# Nanobody substitutions against a Bacteroidota cyclase family protein

Target, a cyclase family protein from Bacteroidota: MKLSFIWNSLSFEADLSKPIDLSIPLRDPRKGDGASAWYVGRPKFEPVRGDGFIGSVMEGGAVNFTNVYFNPHGHGTHTECLGHITKEAESINDIDIPVLMTCLVHSITPDNVDGDQVIRLAHLPGGENTNSQLPPALIIRTLPNSTDKKSKDWANTNPPYLDPKFTQRLVDRGVEHLLLDLPSVDKEVDGGALVSHKAFFGVPTSPRRTATITEFVFVSGDVKDGLYALNLQVAPFDLDASPSRPLIFPLVEA

Starting nanobody, numbered sequentially along the chain: QVQLVESGGGLVQTGDSLRLSCAASGRTDIIFLMGWFRQAPGKERELVAAIFLVFPQTYYADFAKGRFTISRDNAKNMLYLRMSSLKPEDTAVYYCAAAVKFTLNLGPEGYDYWGQGTQVTVSS

Computed backbone of the complex, before any changes:
Amino acid sequence: MKLSFIWNSLSFEADLSKPIDLSIPLRDPRKGDGASAWYVGRPKFEPVRGDGFIGSVMEGGAVNFTNVYFNPHGHGTHTECLGHITKEAESINDIDIPVLMTCLVHSITPDNVDGDQVIRLAHLPGGENTNSQLPPALIIRTLPNSTDKKSKDWANTNPPYLDPKFTQRLVDRGVEHLLLDLPSVDKEVDGGALVSHKAFFGVPTSPRRTATITEFVFVSGDVKDGLYALNLQVAPFDLDASPSRPLIFPLVEA
Amino acid sequence: QVQLVESGGGLVQTGDSLRLSCAASGRTDIIFLMGWFRQAPGKERELVAAIFLVFPQTYYADFAKGRFTISRDNAKNMLYLRMSSLKPEDTAVYYCAAAVKFTLNLGPEGYDYWGQGTQVTVSS
């Protein structure tokens, strides 16, 4: 099923029956590993029990009924807002995310800088001397693109991170929704500096209350760099971060 | 502010090749999309080809596919249209255009700056 919008930009169309799902599932550890970071361990999936009730059909109960203990910041694909780093702890549930938006998929091989892997100005779409507006969403795929990202525990691995100047340039060029296949935009051990989070969210001086960061996406090697339509679905958690399910759709000539 | 100046038009014969050039100046750093358009007498201005500058994607009108090639020299801020196998129906004024506001509209309404045009005439 193809959908064309009654919008003035109908030079392209997308087939909504053929989404590319960038999410990494929140997994029951007994079935396999998902992505995790920040020393939070694995999620726990526990059937409800008590007073003769067994929340497992396999164990003889009438229904499956499971408590899930997880961390929205540290387990699987999730979207956060500026509340992640503010005293106000603004809720992601209050962010008005467009149902569909244009996004750019952009692949980057980070530079080795004194033992760190760093995404810097030279990695900007179009290069560091380009100031043209970007689509409202940017998806960073880091190279090499190992499928291990889908099951990796990133704790104590010193993951690649964004130089705050790179991050500020994305803000200046109109990026509102940043997605990446990493656990954070900042260095794992940074002494609480949070320089790229602060740059992207405009905290404290110019808060960007509609901006979001989505972490732990996985972009298959079959996905080419370029323009896509993005549907960024976020569970309605009343918290500064929530599980999310980014879907992208190839744009083809109409 | 962006300024665009086309050159390379002229009178050619059916089957000839021709290369159009467009020199961009001013705030060329903010351009994200450029295109070539043409307008024959009594007809609407129509897209010939477009190129995104931030990533390597090009688009061609059906009549241009296989015959025309759009390209860019970023160092010189030049946009080119190489036209081959020219036909009398390719006779038109050819315009260079640039977009600085983000858009997926490849038609004329999607472009913010325009050149003065260069005449291409293809004789039988």

All structures and outcomes here are computational predictions, untested by experiment.

## 1. G107N

G107, in the binder's CDR3, has no steady contact with the target. G107N is predicted to boost binding and becomes the baseline. The asparagine only grazes target S11, but binder F52 now packs on target F12, and binder L104 gains a backbone hydrogen bond to target S9. Replacing flexible glycine may help by steadying the loop.

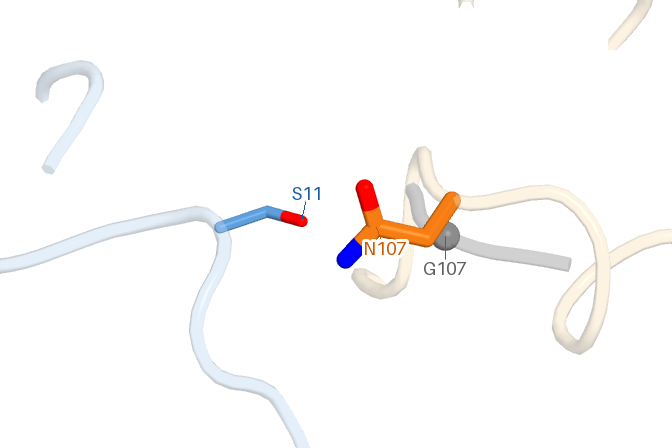
G107N near target S11, with the old side chain gray, the new one orange and target residues blue. These views use one predicted model apiece and draw its polar contacts as dashes; the text counts only contacts that most of the models share.

## 2. L104V

Binder L104, in CDR3, packs against target W7 and F12 and makes the backbone hydrogen bond to S9. Valine here is computed to be unfavorable. It holds no steady contact, the pose shifts, and binder L106 loses target S11 and F12. The shorter side chain probably cannot reach the aromatic rings that leucine rests on.

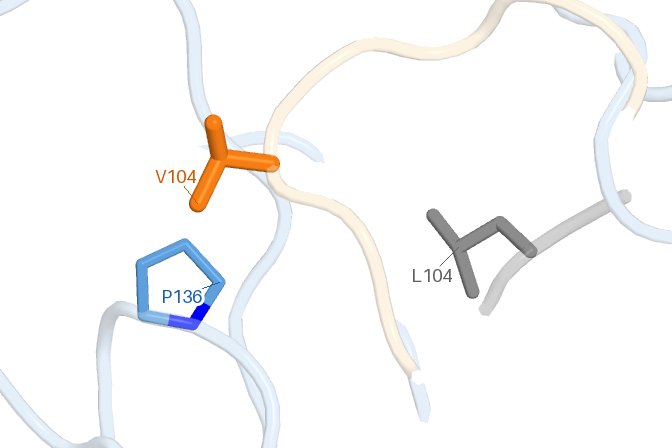
L104V and target P136, with the old binder superposed on the new pose.

## 3. I30W/V54W

I30 in CDR1 lies against target N131, and V54 in CDR2 against target P125. The double substitution is predicted to diminish binding sharply. No reliable pose emerges. Tryptophan may be too bulky beside these target loops, though either change could be responsible.

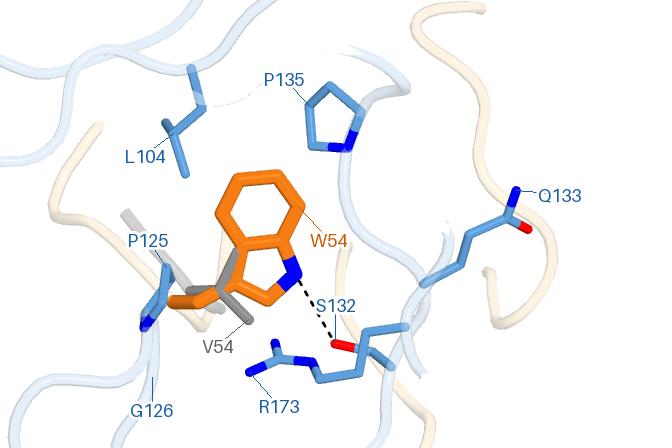
V54W among target residues including L104, P125, S132 and R173.

## 4. F102N

The CDR3 residue F102 packs on target T102, Q133 and P135. F102N is computed to be strongly unfavorable. The model cannot place this variant with confidence, suggesting that a small polar amide is a poor replacement for nonpolar packing against the proline and its neighbors.

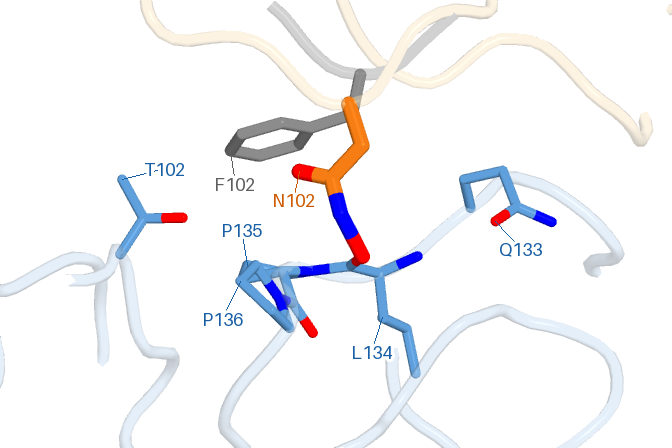
F102N beside target T102 and Q133 through P136.

## 5. I31Y

I31 in CDR1 only brushes target S132. Tyrosine is predicted to diminish binding. Y31 does gain a backbone hydrogen bond to S132, so the contacts do not explain the loss.

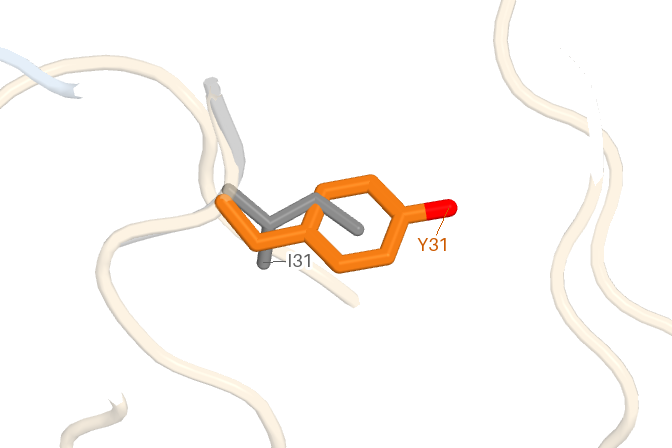
I31Y, with no target residue close enough to be drawn.

## 6. F102Y/N105Y

Both substitutions fall in CDR3, where F102 covers target T102, Q133 and P135, and N105 lightly touches target S9 and S11. Together they are computed to be unfavorable.

Y102 hydrogen-bonds to target T102 and packs on it, P135 and L227, while Y105 meets target L10. The pose shifts, however: binder F52 leaves target F12, and binder L104 and L106 lose their backbone hydrogen bonds to target S9 and S11. These losses may outweigh the gains.

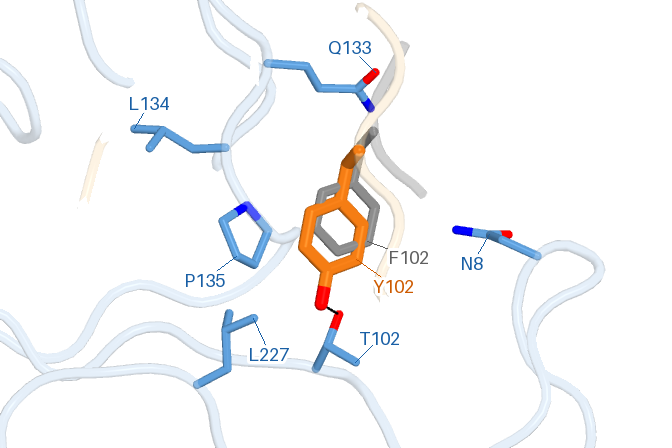
F102Y with target residues including T102, Q133, P135 and L227.

## 7. D29Y/Y59V

D29 in CDR1 forms backbone-to-backbone hydrogen bonds with target N131 and S132, plus a further hydrogen bond to N131. Y59 in CDR2 packs on target F12 and E253. A large drop in binding is predicted for this variant. It has no dependable pose, perhaps because a polar attachment and an aromatic contact are disturbed at once.

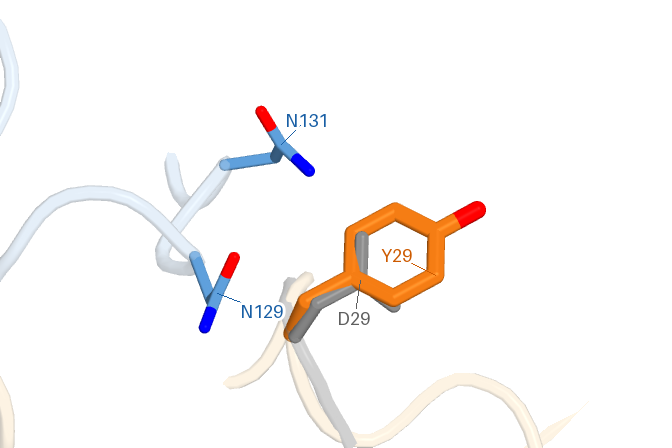
D29Y near target N129 and N131, with the variant superposed on the earlier pose.

## 8. Y59I/K101N

Y59 rests on target F12 and E253, while K101 in CDR3 grazes target Q133. The pair is computed to be very unfavorable.

I59 packs on target L10 and E253, and N101 skims target N8 and Q133. In the shifted pose, binder F32 and L33 gain contacts, but binder F52 loses target F12, binder F102 loses target T102, and the backbone bond to target S9 disappears. The rearrangement may be the cost, though it cannot be assigned to one substitution.

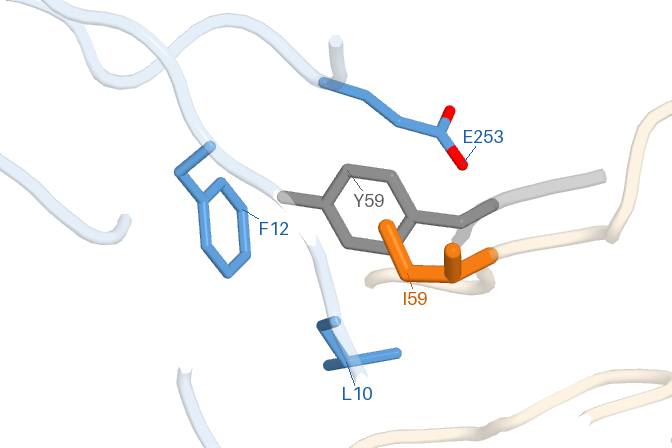
Y59I with target L10, F12 and E253.

## 9. F55S/F102V

F55 in CDR2 packs on the target's strand residues L104 and L227, and F102 on target T102, Q133 and P135. This variant is predicted to boost binding, and both substitutions join G107N in the baseline.

S55 makes only glancing contact with target L104, D225 and G226, whereas V102 packs on target W7, Q133, L134 and P135. The pose shifts, bringing binder F32, P56 and L104 onto target L227, D225 and L251, respectively. Binder F52 and Y59 leave target F12, and the salt bridge from framework K65 to target E253 is lost. Removing the rings may let the nanobody settle more snugly on a hydrophobic surface, but neither substitution can be credited alone.

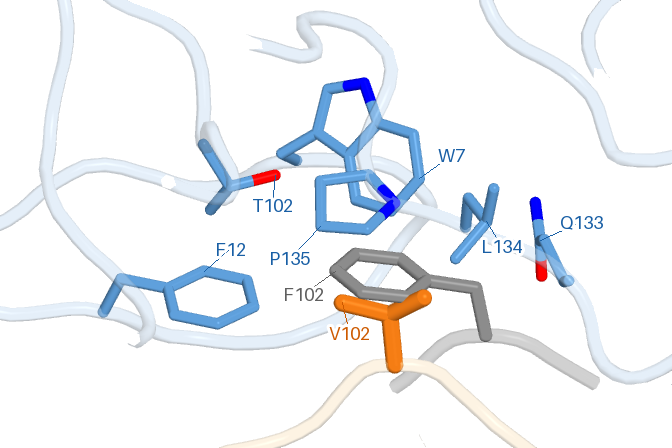
F102V among target W7, F12, T102, Q133, L134 and P135.

## 10. F52M

F52 in CDR2 now lies on target L227. Methionine is computed to be about neutral, so the baseline keeps F52. M52 preserves that contact, although binder F32 loses its own with L227. A flexible nonpolar chain apparently serves about as well as the ring.

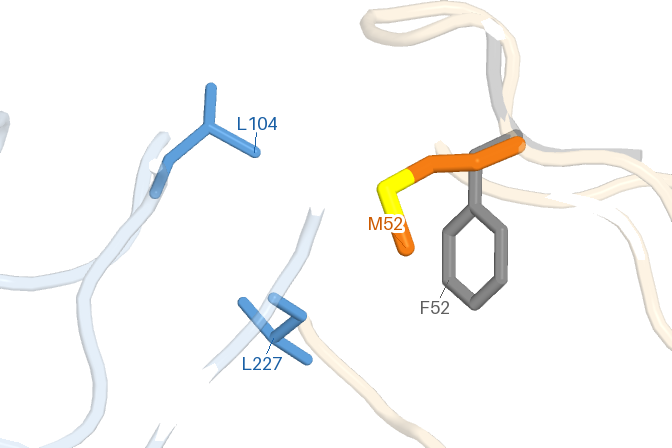
F52M beside target L104 and L227.

## 11. V54D

In the baseline, V54 of CDR2 nestles against target L104, P125 and L134. Aspartate is predicted to diminish binding greatly. No trustworthy pose is found, probably because a carboxylate would have to shed water among nonpolar side chains that offer no hydrogen bonds in return.

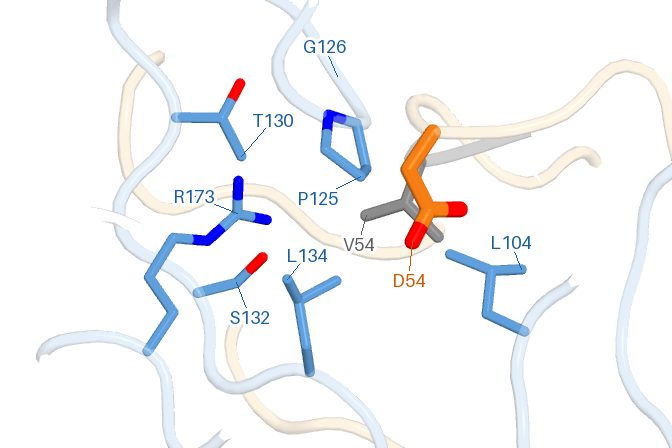
V54D with target residues including L104, P125, L134 and R173.

## 12. V102W/G110K

V102 packs on target W7, Q133, L134 and P135, while G110, later in CDR3, has no steady contact. The combination is computed to be highly unfavorable.

W102 keeps target L134 and P135 but trades W7 and Q133 for T102 and L227. K110 finds no stable partner. Despite some gains elsewhere, binder F32 loses target L227 and binder L106 loses target E253. The large indole may crowd the site, or losing glycine may strain the loop.

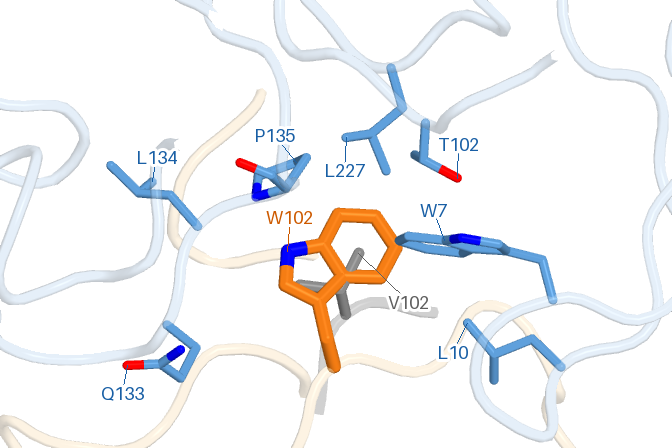
V102W with target residues including W7, T102, L134, P135 and L227.

## 13. K101F

K101 in CDR3 now packs on target L10. For K101F, binding is predicted to diminish steeply. The variant cannot be positioned confidently. Although phenylalanine might seem suited to a leucine neighbor, its rigid ring may not fit where a slender, flexible lysine does.

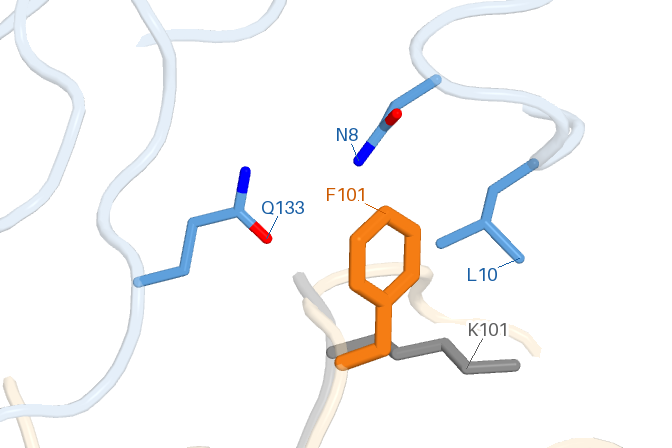
K101F near target N8, L10 and Q133, with the variant superposed on the earlier pose.

## 14. L106Y

L106 in CDR3 lies against E253, near the target's C terminus. Tyrosine leaves predicted binding essentially unchanged and is not carried forward. Y106 packs on the same glutamate, with no apparent benefit from its hydroxyl.

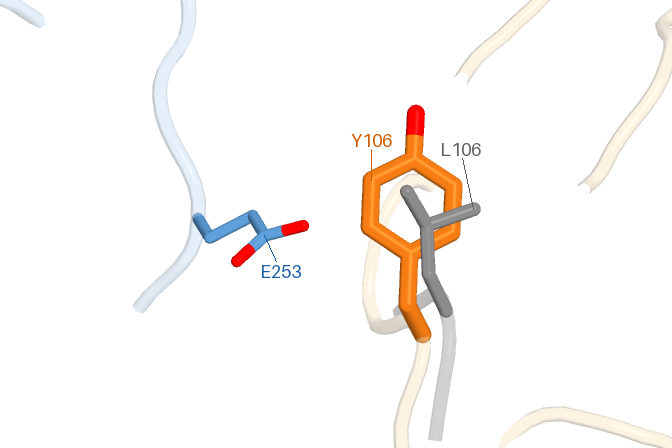
L106Y beside target E253.

## 15. P56D

P56 in CDR2 packs on the target's loop residue D225. P56D is computed to be unfavorable. The aspartate makes no steady contact, and binder V102 loses target W7. Repulsion from D225 is a likely cause, and the loss of proline's rigidity may contribute.

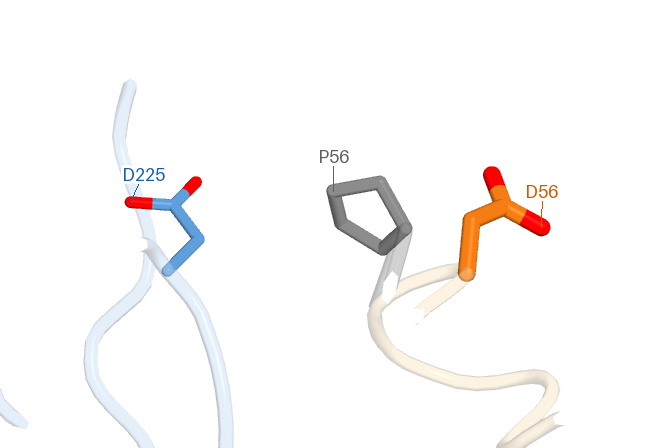
P56D beside target D225.

## 16. L106F

This substitution again replaces binder L106, which rests on target E253. It is computed to make little difference, and the baseline retains leucine. F106 keeps the contact, as tyrosine did, suggesting that this position accommodates various large side chains.

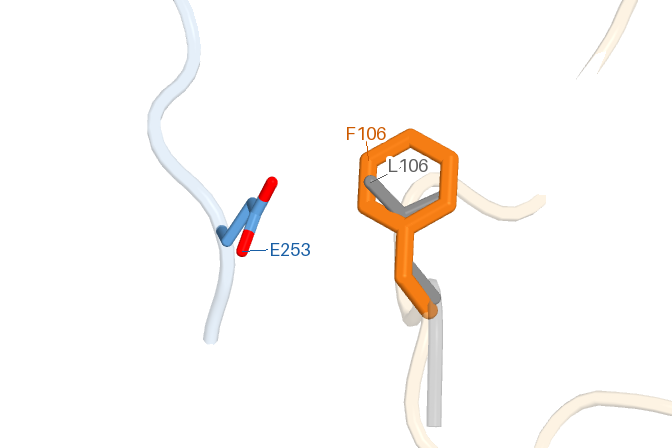
L106F beside target E253.

## 17. V102W/N107S

Within CDR3, V102 contacts target W7, Q133, L134 and P135, and N107 just brushes target E253. These substitutions are predicted to diminish binding substantially.

W102 keeps valine's partners and adds target P136, while S107 has no steady contact. The pose shifts and restores the salt bridge from binder K65 to target E253, but binder F32 loses target L227, and binder L104 loses both L227 and L251. Both V102W variants fare poorly and separate F32 from L227, which points toward excess bulk, although tryptophan is never tried alone.

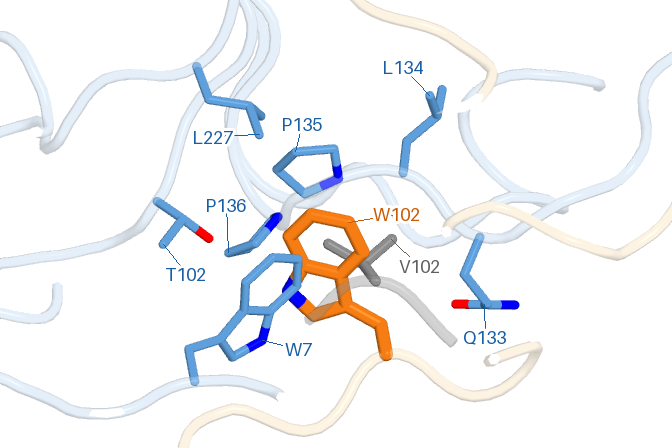
V102W near target W7, T102, Q133 through P136 and L227, with the old binder superposed on the new pose.

## The best design and what the target favors

The best design is variant 9, carrying F55S/F102V/G107N: QVQLVESGGGLVQTGDSLRLSCAASGRTDIIFLMGWFRQAPGKERELVAAIFLVSPQTYYADFAKGRFTISRDNAKNMLYLRMSSLKPEDTAVYYCAAAVKVTLNLNPEGYDYWGQGTQVTVSS

It is predicted to bind much better than the starting nanobody, with moderate confidence in the modelled interface.

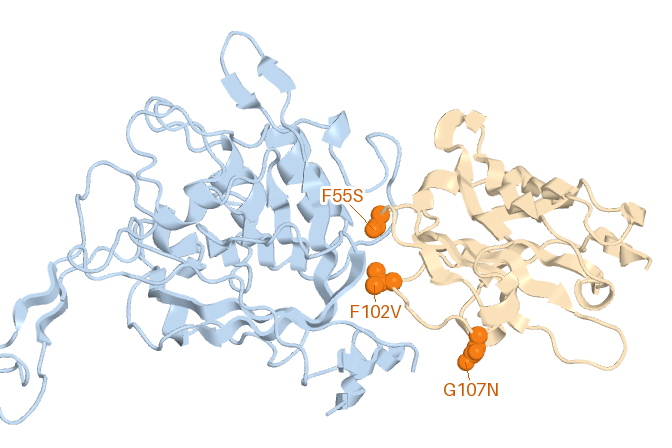
The final complex, with the target pale blue, the binder pale orange and side chains that differ from the start as orange spheres.

The predictions favor compact nonpolar side chains at the main packing sites: binder V54 against target L104, P125 and L134, and binder V102 against target W7 and Q133 through P135, the latter supported only in combination with S55. Target L227 gathers binder F32, F52 and L104, with methionine tolerated at 52. Binder L104 also reaches target L251, and shortening it was unfavorable in the earlier pose.

Binder D29 and I30 hold the target's N131–S132 loop, and binder Q57 hydrogen-bonds to the backbone of target L227, though none is varied alone. The models also favor lysine over phenylalanine at binder 101 and asparagine over glycine at 107, while 106 accepts leucine, phenylalanine or tyrosine.

They disfavor aspartate at binder 54 or 56, asparagine at 102 and tyrosine at 31. Tryptophan at 30, 54 or 102 also looks risky, on evidence from paired substitutions only. An added hydrogen bond or salt bridge does not by itself improve predicted binding, especially when existing packing is lost.